Designing a small helical binder for MraZ

A surface that mixes small nonpolar side chains with charged ones poses a double problem: a binder must cover the greasy parts without leaving nearby charges short of water or partners. The site here, on the streptococcal cell division protein MraZ, is such a surface, and the binder is a 67-residue miniprotein. All structures and outcomes below are computed predictions, and none has been measured.

Target sequence: MTGFWEDMRERIIANQQAKLDDAAYNERLDNIGKAATALLEAGIDEERTKALLQKHWDLRPSEAQDFIDFVYKYVLKTKKEK

Starting binder: SSDEEAKRLKKAIKKNLAGVISDDEVEASLSKASSGLSGEDEIDALLDAAQKLFDKMNEKKRAKKKQ

Predicted starting complex, target first:
């Protein structure tokens, strides 16, 4: 009885979790990008920005640096209107 | 100075939320979170508040798409 119900719940939760994970993952990426943009626009240097991103979003150093690199690349490159 | 950094950070956060959350609401949230703090503690508090504001923005965007 418990095993059948747990199997059924696991399938439903896994399917819903996959969809939620996609949306939540994209929102998380957007939030981190906005945070990095704000910090760099404020004049906070890359080392401090990297530390703050790691602290607040539990990022690895390389992940935090990837976000900083993306912000420089996209902010500098995406001046053009659609 | 760290005071100027915090001032600029508040401004940049407001810019990132413009059009979704009012400037008054953003300013109130940032000021409340960073009240009585300075230096790195102020920066940390501003980022914590910004994280909550970004979550609120995402909630508003989700509600709009369901219409």
């Amino acid at each position: 009885m418990t095993g059948f119900w747990e199997d059924m719940r696991e399938r439903i939760i896994a399917n819903q979790q996959a969809k939620l994970d996609d949306a939540a993952y994209n929102e998380r990426l957007d939030n981190i990008g906005k945070a990095a943009t704000a910090l760099l626009e404020a004049g906070i240097d890359e080392e401090r920005t990297k530390a703050l991103l790691q602290k607040h979003w539990d990022l690895r150093p390389s992940e935090a640096q990837d976000f900083i690199d993306f912000v420089y690349k996209y902010v500098l490159k995406t001046k053009k209107e659609k | 100075s760290s005071d100027e950094e915090a001032k600029r950070l508040k401004k940049a956060i407001k810019k990132n939320l413009a059009g979704v959350i009012s400037d008054d609401e953003v300013e109130a949230s940032l000021s409340k979170a960073s009240s009585g703090l300075s230096g790195e503690d102020e920066i940390d508090a501003l980022l914590d508040a910004a994280q909550k504001l970004f979550d609120k923005m995402n909630e508003k965007k989700r509600a709009k798409k369901k219409q």

The binder's first and third helices face a mostly helical patch, where the target's A35, A38, L39, A42, I44 and L52 lie among charged residues such as E27, K34, E41, R48 and K55. Each variant is made from, and compared with, the best design so far, called the incumbent. Replacements always refer to the binder.

The first variant is E5Y+I13V+Q51V+N58Y. On the target, E5 pairs with R48 and touches I44, I13 grazes A38, Q51 rests against W57, and N58 touches E27 and hydrogen-bonds to N31. Predicted affinity falls. V51 and Y58 reach more of the target, but the salt bridge and hydrogen bond disappear, and binder L9 loses target A38 and L39. The added contact may not repay those losses.

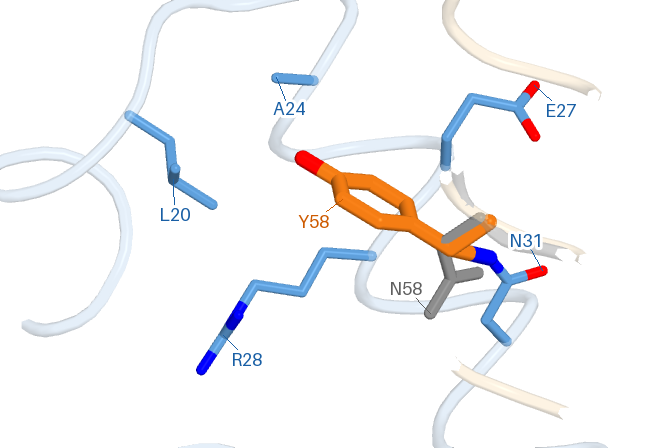
N58Y near target E27, R28 and N31, with the old binder laid onto the new pose, the old side chain gray, the new one orange and target residues blue. Only one of the repeated predictions is pictured each time, with dashes for its possible hydrogen bonds; the text counts only contacts that most of the models share.

In R8N+D44R+D48E+F54S, the original R8 hydrogen-bonds to the backbone of target A42, D44 bonds to target K55 and H56, D48 skims that histidine, and F54 covers target N31, K34 and A35. The set is predicted to weaken binding. R44 puts positive charge beside target K55, while S54 trades a broad aromatic contact for a hydrogen bond to N31. Either could be responsible.

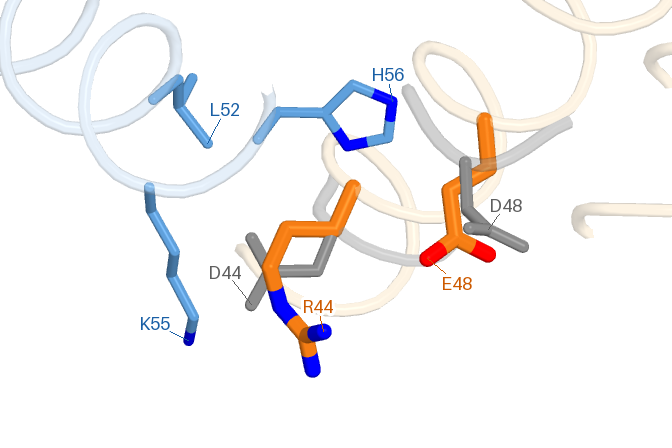
D44R and D48E beside target L52, K55 and H56.

L9V+L47W+D48F+Q51V changes two leucines: L9 lies against target A38, L39 and A42, and L47 against target L39, L52 and H56. D48 and Q51 border the target's H56 and W57, respectively. Predicted affinity falls sharply. No reliable complex emerges, so crowding by the new aromatic rings is only a guess.

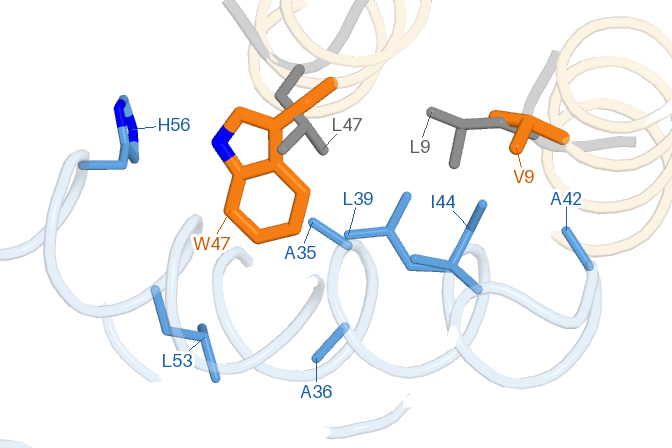
L47W and L9V with target L39, A42, I44 and H56.

I13W+I43F enlarges two isoleucines, the first just reaching target A38 and the second leaning on target I44. This variant is predicted to bind far worse. Its placement is too uncertain to read contacts from, though the rings may be too bulky for these positions.

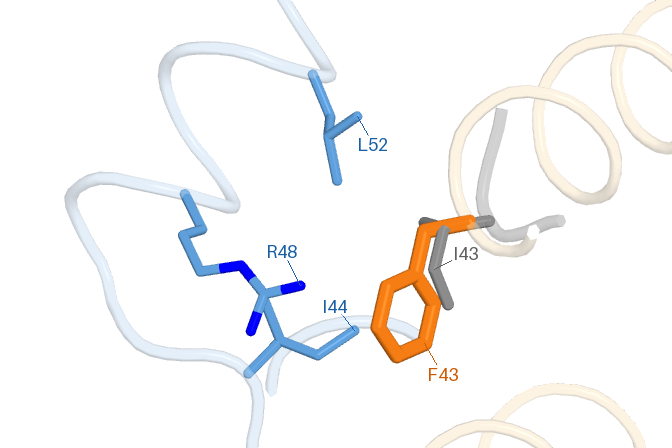
I43F near target I44, R48 and L52.

E5L+L9S+F54Q+N58L alters both ends of the interface: E5 and L9 meet the target around A38 to R48, and F54 and N58 meet it around N31. The combination is expected to hurt badly. The model cannot settle on a bound arrangement, and no single replacement can be blamed.

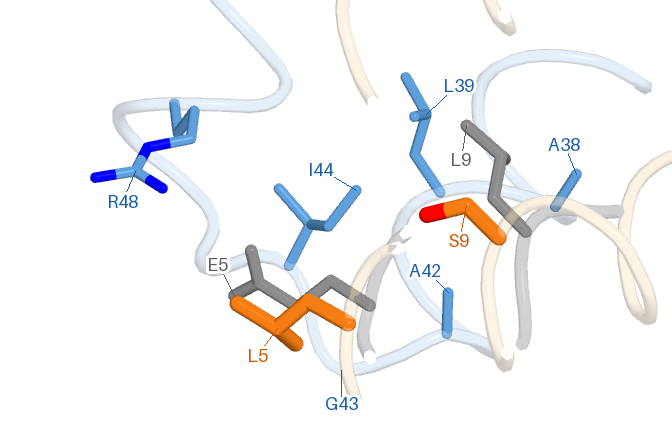
E5L and L9S near target A38, L39, I44 and R48.

E40A+D44S replaces the acids that pair with target R48 and K55, respectively. Predicted affinity is essentially unchanged. A40 makes no lasting contact and S44 only brushes the target. These salt bridges may earn little more than it costs to strip water from their charges.

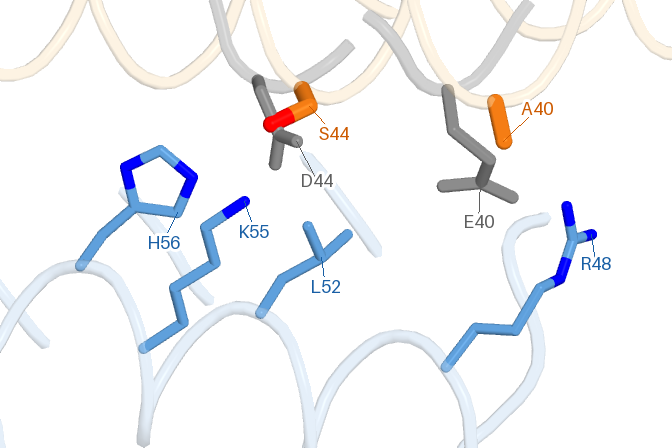
D44S and E40A with target R48, L52, K55 and H56.

A12V enlarges an alanine that sits against target A38. Predicted binding holds level. Valine also reaches target E41, so there seems to be room here but little reward for filling it.

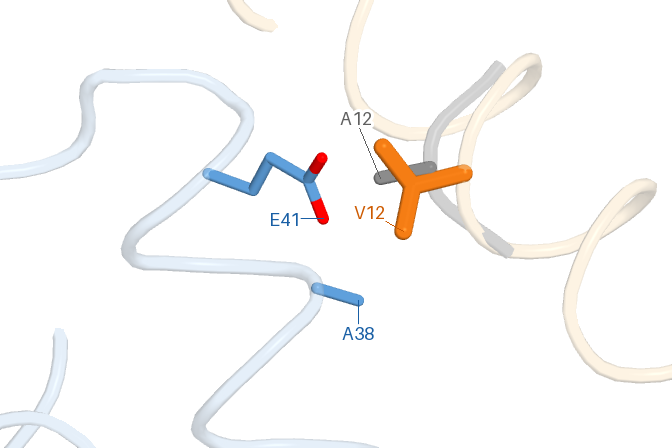
A12V beside target A38 and E41.

A12R+D44Y changes that same alanine and the aspartate bonded to target K55 and H56. The pair is expected neither to help nor to hurt. R12 forms a salt bridge with target E41 while binder K15 loses its own, probably an even exchange. Y44 lies along target L52, K55 and H56, perhaps offsetting the lost polar bonds.

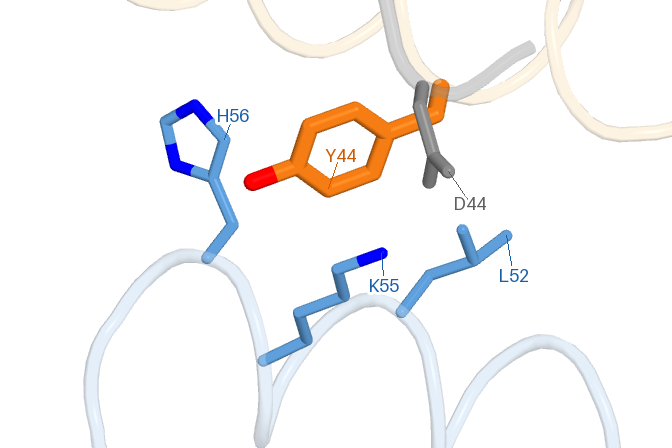
D44Y against target L52, K55 and H56.

R8N, now alone, shortens the arginine that bonds to the backbone of target A42. Predicted affinity stays about the same. N8 keeps the contact without the hydrogen bond, which suggests that the second variant's setback came from its other replacements.

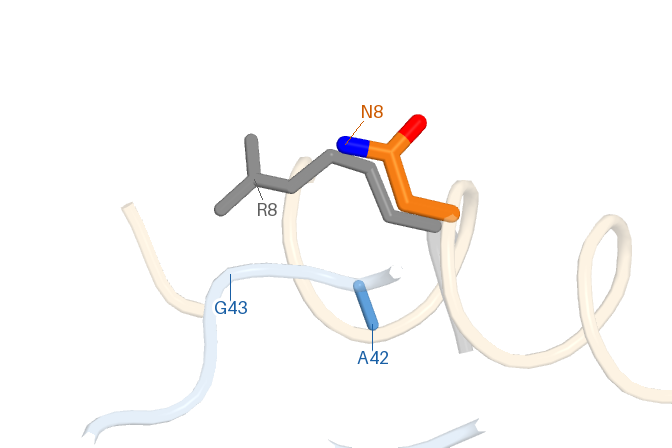
R8N beside target A42 and G43.

L47V+D48T trims the leucine touching target L39, L52 and H56 and neutralizes the aspartate at the edge of H56. Predicted affinity rises, and this variant becomes the incumbent. V47 gives up L39 but reaches target W57, T48 remains peripheral, and binder Q51 gains a hydrogen bond to H56. A smaller side chain may let the helix settle more snugly, although the two replacements are not separated.

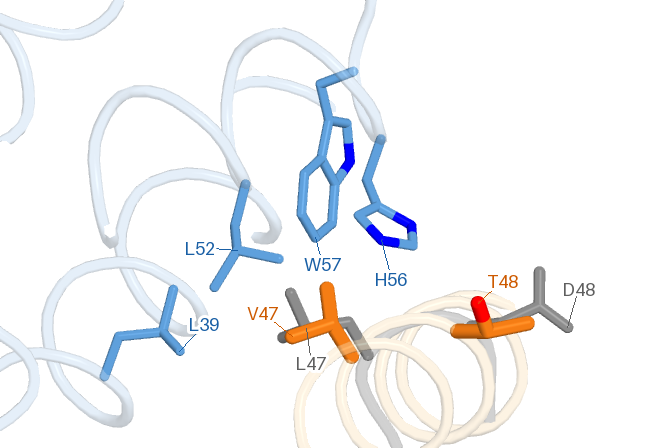
L47V and D48T with target L39, L52, H56 and W57.

Next comes D44E+Q51K+D55E+K65A. In the incumbent, D44 bonds to target K55 and H56, Q51 engages target H56 and W57, D55 grazes target N31, and K65 has no regular partner. The set is predicted to strengthen binding and is carried forward. The longer E44 keeps its bonds and adds contact with target L52, while K51 retains the H56 backbone bond and the W57 contact. E55 and A65 gain no contacts. Better reach is a plausible reason, as is greater helix propensity, but the credit belongs to the group.

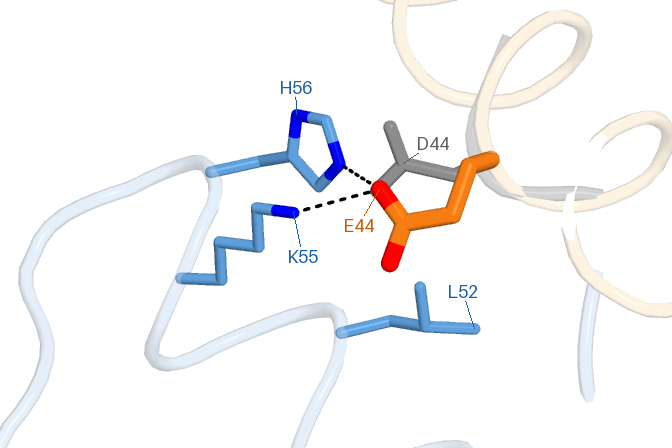
D44E beside target L52, K55 and H56.

M57K replaces a methionine lying along target K34. The change is expected to hurt. It brings like charges together, and binder N16 loses its hydrogen bond to the K34 backbone. Repulsion is the likely cause, since methionine can cover a lysine's hydrocarbon stem with no such penalty.

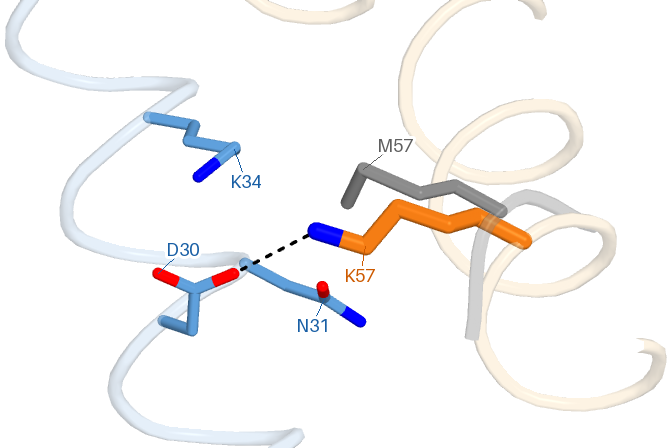
M57K near target D30, N31 and K34.

R8K+I21V+I43L+M57Q alters the contacts with target A42 (R8), I44 (I43) and K34 (M57), plus a loop residue with no lasting target contact. Predicted affinity hardly moves. K8 and L43 keep their neighbors, Q57 only skims K34, and binder N16 again loses its bond, among other small shifts. That tolerance fits charge being the problem with K57.

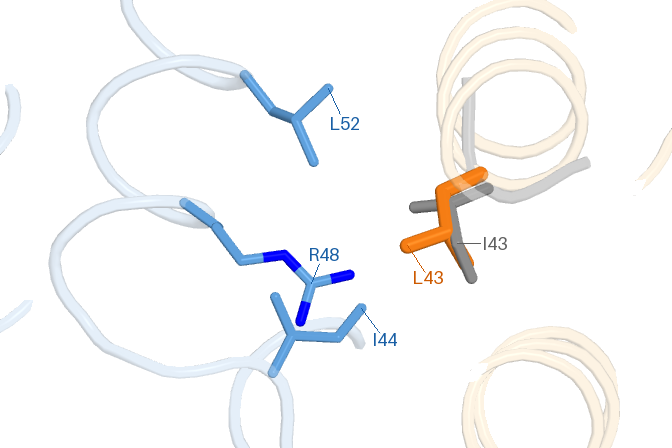
I43L near target I44, R48 and L52.

N58W+R62K changes the asparagine bonded to target N31 and the arginine paired with target E27. The variant is predicted to bind worse. W58 touches target A23, A24 and E27 but makes no bond to N31. K62 loses contact, though binder K61 picks up the salt bridge. As with Y58, aromatic bulk may be a poor substitute for the hydrogen bond.

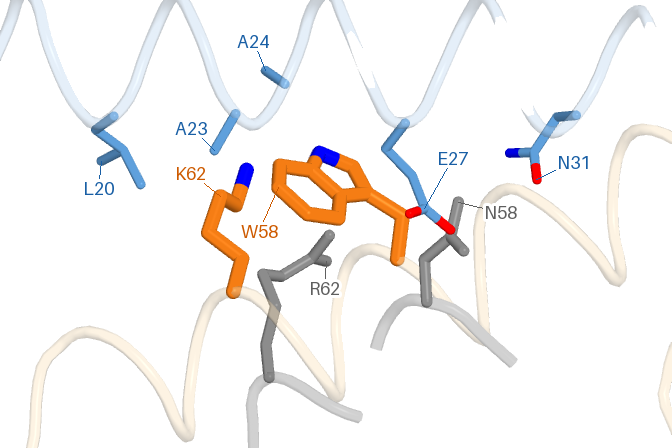
N58W and R62K near target A23, A24, E27 and N31.

N16Q lengthens an asparagine that touches target K34 and bonds to its backbone. Predicted affinity rises, making this the new incumbent. Q16 gives up the hydrogen bond but spans target K34 and T37. The gain belongs to this replacement alone, perhaps through its wider contact or glutamine's better fit in a helix.

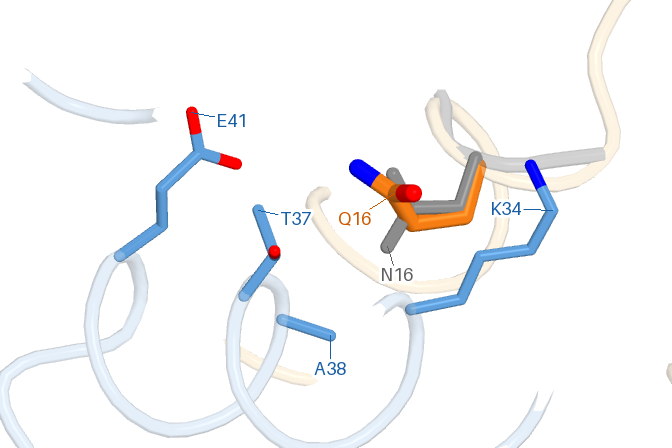
N16Q with target K34, T37, A38 and E41.

L9G removes the side chain that lies against target A38, L39 and A42. Predicted binding is about the same, and the incumbent keeps its leucine. G9 only grazes A42, so the contacts do not explain this tolerance. It does caution against blaming position 9 for the earlier losses with valine and serine.

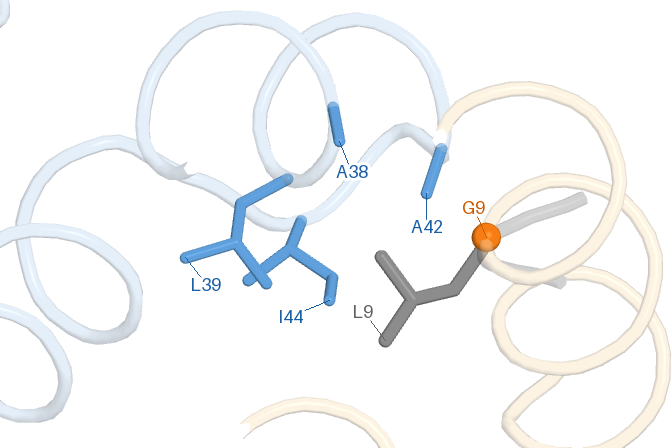
L9G near target A38, L39, A42 and I44.

The best design carries N16Q+D44E+L47V+D48T+Q51K+D55E+K65A. It has a confidently modelled interface and is predicted to bind far better than the start.

Final binder: SSDEEAKRLKKAIKKQLAGVISDDEVEASLSKASSGLSGEDEIEALVTAAKKLFEKMNEKKRAKAKQ

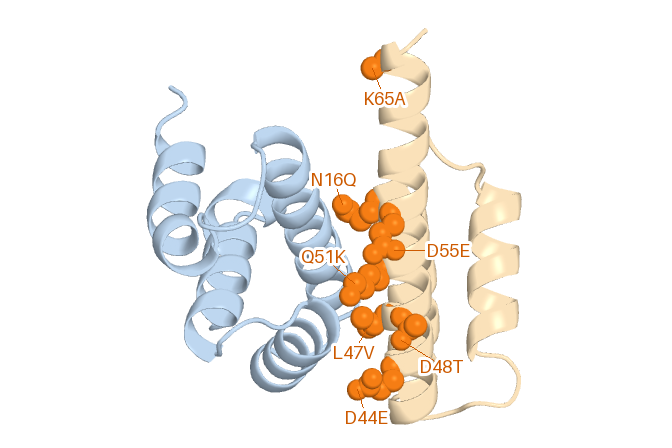
The final complex, with the target pale blue, the binder pale orange and side chains that differ from the start as orange spheres.

The predictions favor a binder that meets the target's L52, K55, H56 and W57 with a compact nonpolar residue at 47, glutamate at 44 and a long hydrogen-bond donor at 51, each supported only in combination. Around target K34, they favor glutamine at binder position 16 and an uncharged residue at 57. Binder E5, F54, N58 and R62 seem worth keeping, for their contacts with target R48 and the stretch from E27 to A35, though none is changed alone. Binder positions 8, 9, 12 and 40 are more forgiving than their contacts suggest, and 44 also tolerates neutral residues. The predictions disfavor positive charge facing target K34 and possibly K55 and, less certainly, large aromatic rings at binder positions 13, 43, 47 and 58.